The target is an ArnR1-like winged helix-turn-helix domain-containing protein.

Target sequence: MKELDDLIEAEEIVLFMACQVLNYSLTARVPKKRITNKIRDMRPKYLRNAFKSLVSNGFLILHPSGRNPTYQLTRKGMKAGTILYNRKFGL

Starting minibinder: SEESRRHAREAIQALIPAFARDDADESARIADRIEADTVIDPETKKTLLNMARHVVPSVRREEREQ

Folding the sequences together gives this model.
Amino acid sequence: MKELDDLIEAEEIVLFMACQVLNYSLTARVPKKRITNKIRDMRPKYLRNAFKSLVSNGFLILHPSGRNPTYQLTRKGMKAGTILYNRKFGL
Amino acid sequence: SEESRRHAREAIQALIPAFARDDADESARIADRIEADTVIDPETKKTLLNMARHVVPSVRREEREQ
């Protein structure tokens, strides 16, 4: 199972943006589109693979619905996203 | 503001070691400090509290016994 340092760039970008959209909340849920609308210039295959990887490695939870599947952060995902935030902004 | 960002940076830097140690008591102390902080802007404070106040299930069970 991957940890933060095992993620490829596409996976890091998706996780970071999921955290931004969800505001690091563990209770909020959003459709995939709310996250992907914030990501420019990524090929759809890389986006699909990144979401699948983040779910299978325990960074995100997929809530399946016939009409509107949503994504939620796990504690692992929130913690990893906080570290990514610290790295990106030098804060 | 720059001062708000500095306070936020300090909070995040305190949280990262607490996450690594899985130290829920330290995370809760950091959350209390964030909430009491008068410099951090409200939206940033909400984000920081979301980071700090999510309890790991195994540690959460022990804290509930208090």
């Amino acid at each position: 199972m991957k940890e933060l340092d095992d993620l490829i760039e596409a996976e890091e970008i998706v996780l970071f943006m999921a955290c931004q959209v969800l505001n690091y909340s563990l209770t909020a849920r959003v459709p995939k589109k709310r996250i992907t609308n914030k990501i420019r210039d990524m090929r759809p295959k890389y986006l699909r693979n990144a979401f699948k990887s983040l779910v299978s490695n325990g960074f995100l939870i997929l809530h399946p619905s016939g009409r509107n599947p949503t994504y939620q952060l796990t504690r692992k995902g929130m913690k990893a996203g906080t570290i990514l935030y610290n790295r990106k902004f030098g804060l | 503001s720059e001062e708000s960002r500095r306070h936020a940076r300090e909070a995040i830097q305190a949280l990262i070691p607490a996450f690594a140690r899985d130290d829920a008591d330290e995370s809760a102390r950091i959350a209390d400090r964030i909430e009491a902080d008068t410099v951090i802007d409200p939206e940033t404070k909400k984000t920081l509290l979301n980071m700090a106040r999510h309890v790991v299930p195994s540690v959460r069970r022990e804290e509930r016994e208090q």

Every structure and binding outcome here is a computational prediction, with no assay behind it.

## Design 1: R9M/I12F/N50H

We begin with three binder residues. On helix 1, R9 rests against the target's L91, and I12 against its Y85 and N86. On helix 3, N50 touches target Y24 and S25 and hydrogen-bonds to the N23 backbone.

This variant's predicted engagement with the target fades sharply. No reliable bound structure emerges, so we cannot separate the three effects. The starting binder remains our parent sequence, the one we build on until something beats it.

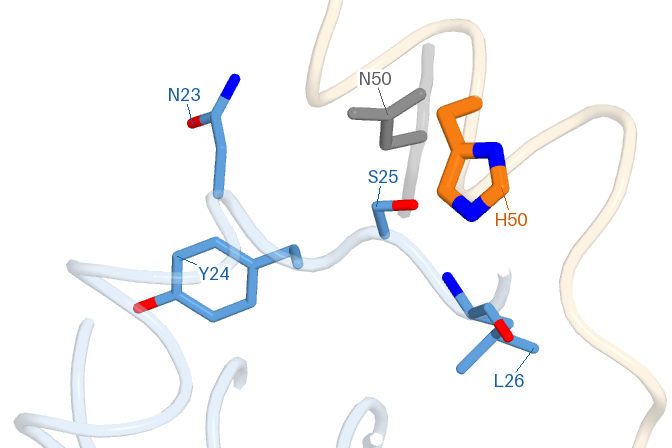
N50H, overlaid on the earlier pose near target N23, Y24 and S25, with the old side chain gray, the new one orange and target residues blue. Only one of the repeated predictions is pictured each time, with dashes for its possible hydrogen bonds; some don't hold up in repeat predictions, and the text doesn't count them.

## Design 2: A11S/H54N/V56I

On helix 3, the binder's H54 leans on target M78, and V56 on target R75. A11, on helix 1, makes no lasting contact.

If we apply these mutations, binding is expected to go down. The binder's placement becomes uncertain, leaving no contacts to explain why.

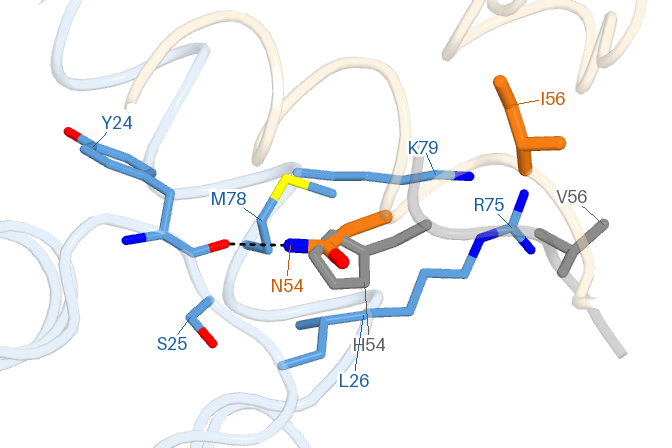
H54N/V56I near target Y24, R75 and M78.

## Design 3: M51S/H54N

Here H54N comes with a change to the binder's M51, which lies against target Y24 and T82.

This binder is a far weaker predicted hit than the parent sequence, with no convincing docked arrangement. Serine may be too short and polar to replace methionine, though this pair doesn't isolate it.

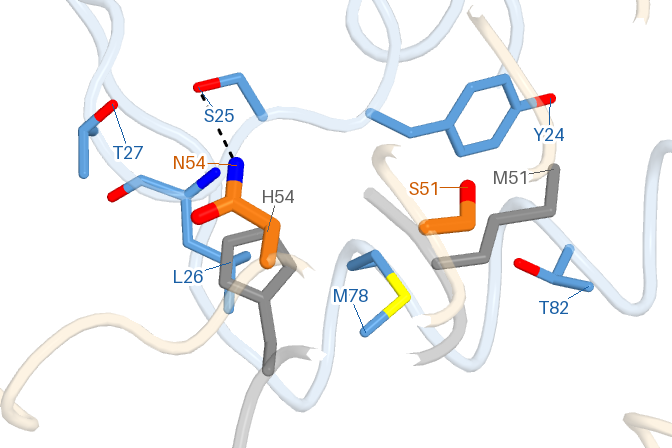
M51S/H54N near target Y24, M78 and T82.

## Design 4: I12Q/H54L

Now we make I12 polar where it meets target Y85 and N86, and make H54 nonpolar beside target M78.

Modelled engagement falls steeply, and the complex is poorly defined. Lost hydrophobic packing at position 12 is one plausible cause.

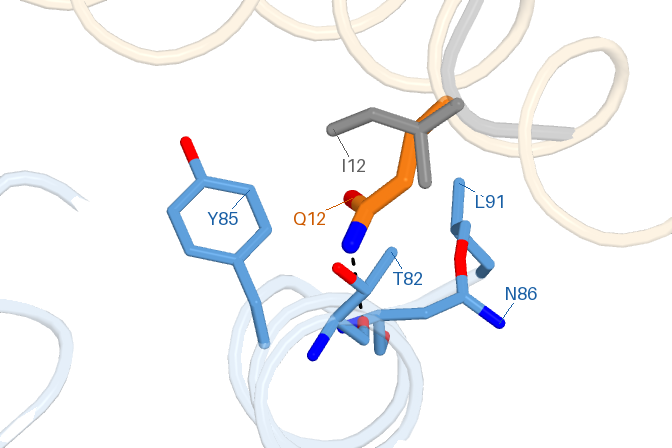
I12Q near target T82, Y85 and N86.

## Design 5: D22Q/V56W

D22, in a binder loop, forms salt bridges with target R75 and K79. The binder's V56 touches that same arginine.

With D22Q/V56W, predicted binding goes down, and no clear binding mode survives. Removing a charge that complements two basic residues could be responsible, as could tryptophan's bulk.

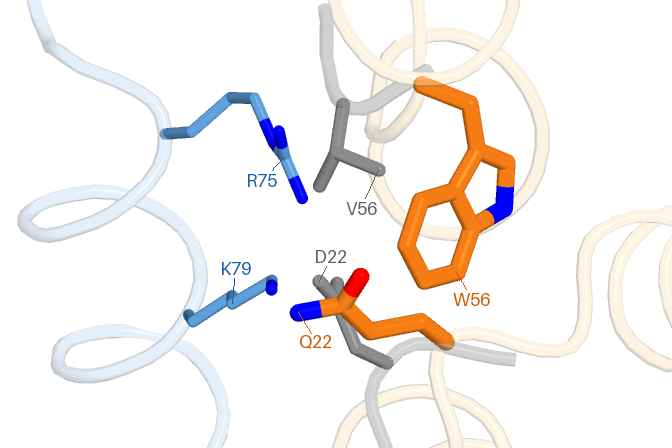
D22Q/V56W beside target R75 and K79.

## Design 6: I12L/Q13R/H54N

H54N returns with two helix 1 mutations. I12 sits against target Y85 and N86, while Q13 only grazes target N86 and L91.

We get a much weaker predicted hit, which cannot be placed reliably. Leucine keeps the hydrophobicity, so shape may matter at position 12, but the other mutations cloud that reading.

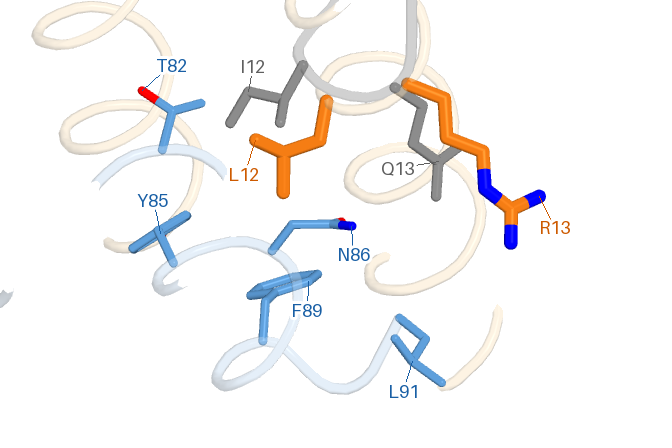
I12L/Q13R near target Y85, N86 and L91.

## Design 7: V55F/S58D

Back on helix 3, V55 just brushes target R75, and S58 has no regular partner.

The V55F/S58D variant's predicted engagement intensifies greatly, and it becomes our parent sequence. F55 lies against target R75, M78 and K79, while D58 makes no stable contact. The ring probably reaches methionine and the long carbon stems of the basic residues as valine could not, although neither mutation is tested alone.

The wider interface shifts too. Binder R5 and A8 reach target F89, and I12 gains target T82, while T47 and N50 lose their hydrogen bonds to target N23.

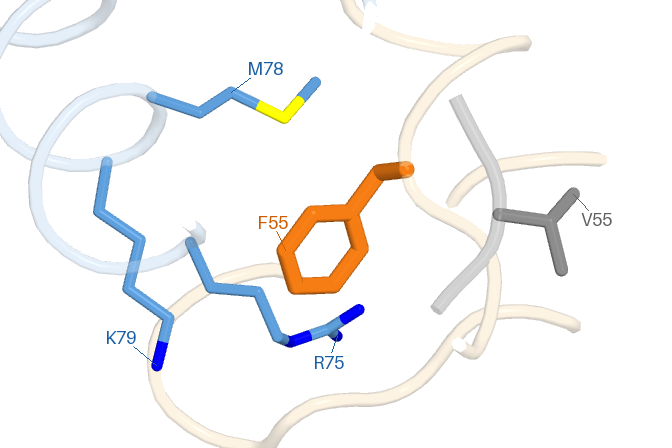
V55F near target R75, M78 and K79, with the old binder overlaid on the new pose.

## Design 8: R9V/I12T/T44I

In this parent sequence, R9 skims target N86 and F89, I12 covers target T82, Y85 and N86, and T44 touches target F89.

If we mutate all three, binding is predicted to drop. V9, through its backbone, and T12 both hydrogen-bond to target N86, and V9 and I44 touch target F89. But T12 gives up target T82 and Y85, suggesting that new hydrogen bonds don't repay lost packing.

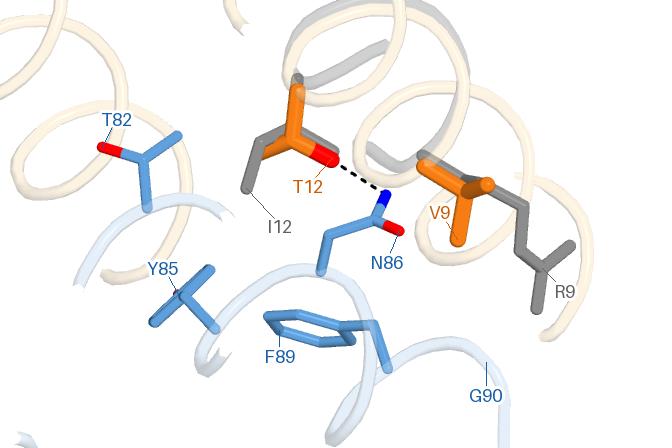
R9V/I12T near target T82, Y85, N86 and F89.

## Design 9: I16R/N50S

I16, on helix 1, nestles against target I83 and N86, and N50 now touches target N23.

This binder is a far weaker predicted hit, without a trustworthy bound structure. A charge beside the target's nonpolar I83 may be costly, though N50S could contribute.

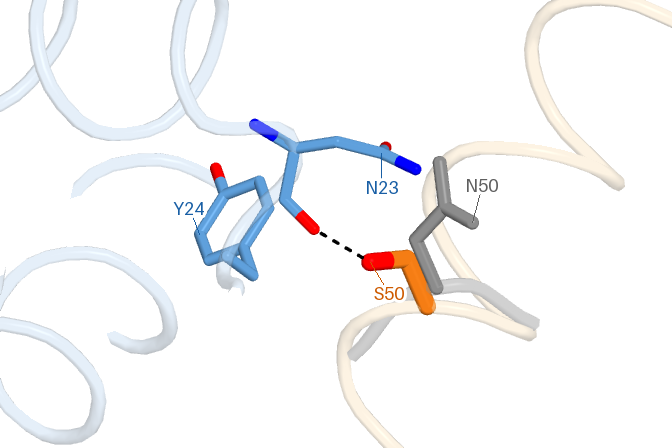
N50S beside target N23 and Y24.

## Design 10: L48F/H54N

On helix 3, L48 hardly reaches target Y85. H54 now contacts target Y24 and S25 and hydrogen-bonds to the N23 backbone.

Predicted engagement intensifies, so we carry both mutations forward. F48 settles against target Y85, and N54 adds a hydrogen bond to the target's Y24 backbone, while contacts with target F89 disappear. Either aromatic packing or the extra bond could help. Notice that H54N also appears in three losing designs: its companions, or the shifted interface, may make the difference.

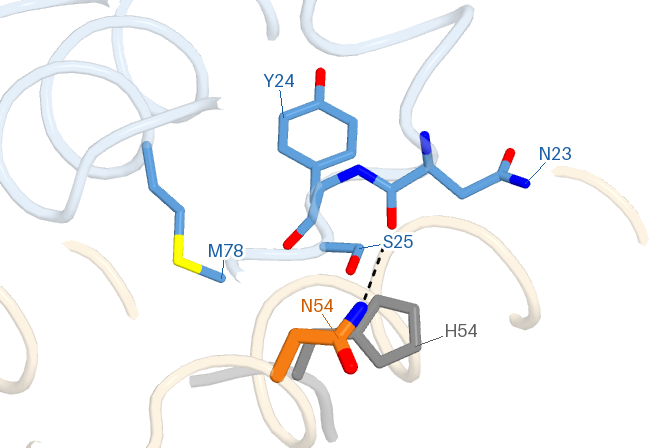
H54N near target N23, Y24 and S25.

## Design 11: R5K/S27A/K46Q

These three binder positions lie one on each helix, and none keeps contact with the target.

Apply the mutations, and predicted binding goes up substantially, giving us a new parent sequence. The new residues stay off the interface too. Elsewhere, I16 gains target T82, and D58 gains target L26 and a backbone hydrogen bond with target R75, while packing against target K79 recedes. Alanine might stabilize helix 2, but the contacts offer no direct explanation.

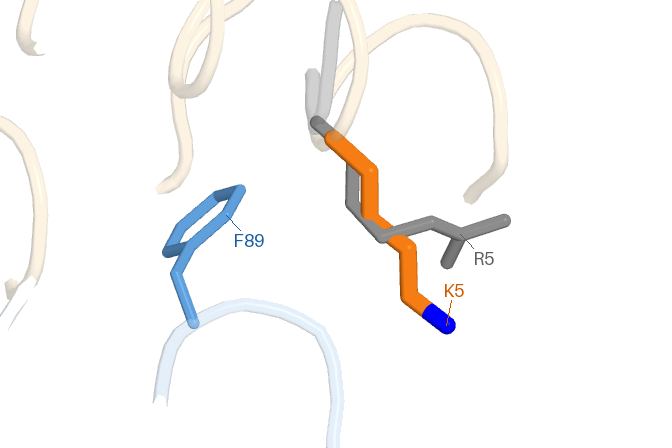
R5K, shown with target F89.

## Design 12: I12D/F19E

On helix 1, I12 meets target T82 and N86. F19 covers target M78 and T82 and makes a backbone hydrogen bond with target K79.

The doubly acidic binder is a much weaker predicted hit and finds no definite position. Burying carboxylates where hydrophobic side chains sat probably costs too much in lost hydration.

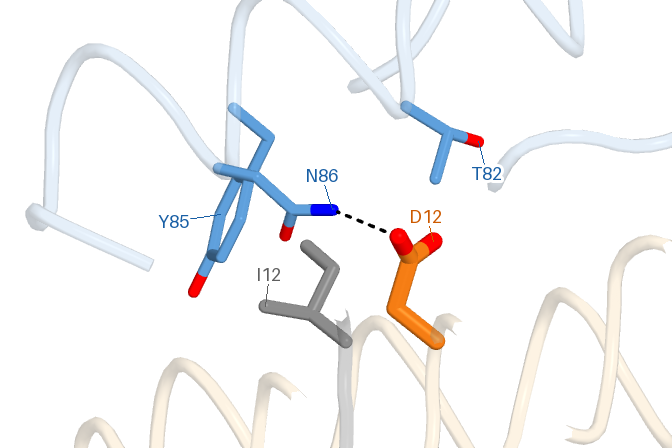
I12D near target T82, Y85 and N86.

## Design 13: K5F/A8L

Next we put large hydrophobic residues early in helix 1, where neither K5 nor A8 consistently touches the target.

Modelled engagement fades markedly. L8 reaches target L91, and F5 finds no partner. Despite a few gains elsewhere, I16 and M51 lose target T82, and D58 loses target L26. Bulk at the edge may tilt the binder off the central patch.

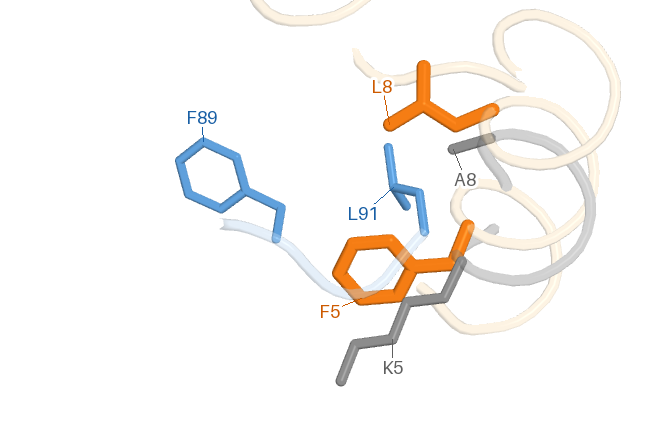
K5F/A8L, shown with target F89 and L91.

## Design 14: I16Y/A20E

The binder's I16 now spans target T82, I83 and N86, while A20 lightly touches target K79.

With I16Y/A20E, binding is expected to decline. Y16 keeps only target I83, E20 forms no salt bridge, and I12 loses target T82. Tyrosine may fit this spot less snugly than isoleucine.

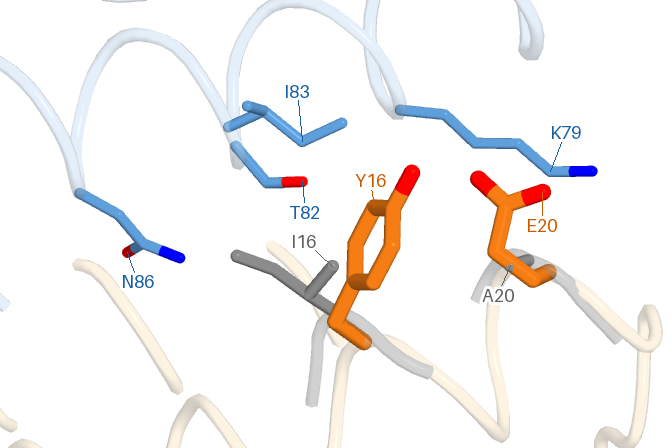
I16Y/A20E near target K79, T82, I83 and N86.

## Design 15: A8L/F48A/V59A

Here we enlarge the unengaged A8 and trim two helix 3 residues: F48, against target Y85, and V59, against target R75.

The result is a far weaker predicted hit. Neither alanine holds its contact, L8 merely brushes target Y85, and I12 and I16 lose target T82. Lost packing is a likely cause, though A8L may share the blame.

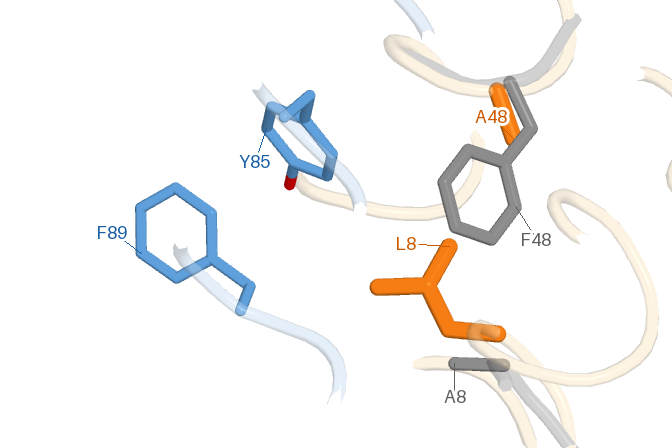
A8L/F48A, shown with target Y85 and F89.

## Design 16: T47G/E62S

Along helix 3, T47 touches target Y85, and E62 forms a salt bridge with target R75.

Predicted engagement drops steeply, leaving no dependable complex to inspect. Glycine may loosen the helix as well as removing a contact, and serine cannot replace the charge.

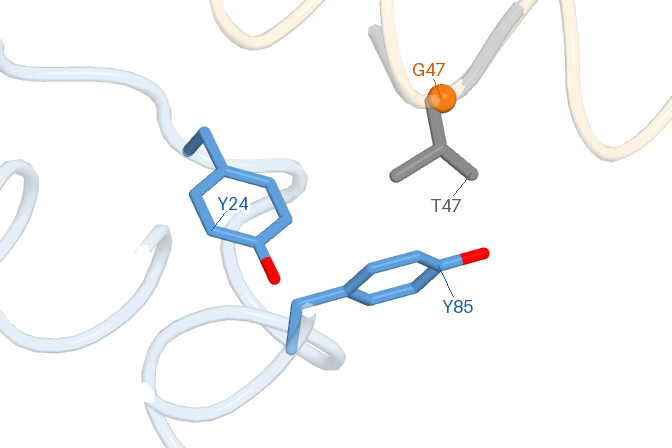
T47G near target Y24 and Y85, with the variant overlaid on the earlier pose.

## Design 17: Q46K/M51Q

The binder's Q46, off the interface, reverts to lysine. M51, which spans target Y24, T82 and Y85, becomes glutamine.

If we make both changes, predicted binding goes down. Q51 keeps target Y24 and T82 and hydrogen-bonds to the former, but loses target Y85. I12 and I16 also slip off target T82. Again, a polar bond seems a poor trade for broad packing, although the reversion may matter.

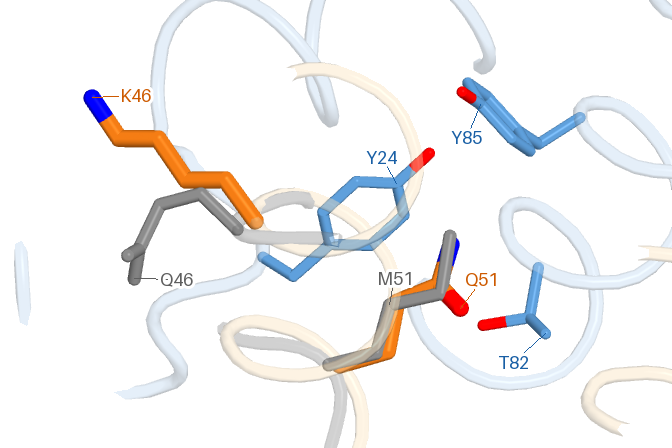
Q46K/M51Q, shown with target Y24, T82 and Y85.

## What this target wants

Our best sequence is design 11, which carries R5K/S27A/K46Q/L48F/H54N/V55F/S58D and is predicted to bind far better than the start.

Final sequence: SEESKRHAREAIQALIPAFARDDADEAARIADRIEADTVIDPETKQTFLNMARNFVPDVRREEREQ

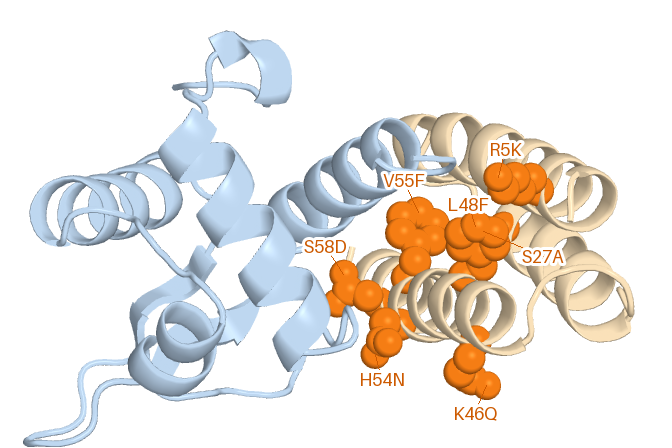
The final complex, with the target pale blue, the binder pale orange and side chains that differ from the start as orange spheres.

So what should we take away? The predictions favor a hydrophobic face over the target helix that bears M78, T82, I83 and Y85. On the binder, that means isoleucines at 12 and 16, methionine at 51, and phenylalanines at 19, 48 and 55, supported by T47 and V59.

Around that face, they favor complementary polar groups. The binder's acidic D22, D58 and E62 pair with target R75, and D22 also with target K79. A small amide at binder position 54 meets the target's loop backbone at Y24.

They disfavor designs that put polar or charged residues in the hydrophobic face, trim its side chains, remove the salt bridges, or add bulk at binder positions 5, 8 and 16. Several weaker designs lose packing on target T82, so that contact looks worth protecting. Because every mutation comes with companions, each of these preferences remains an inference.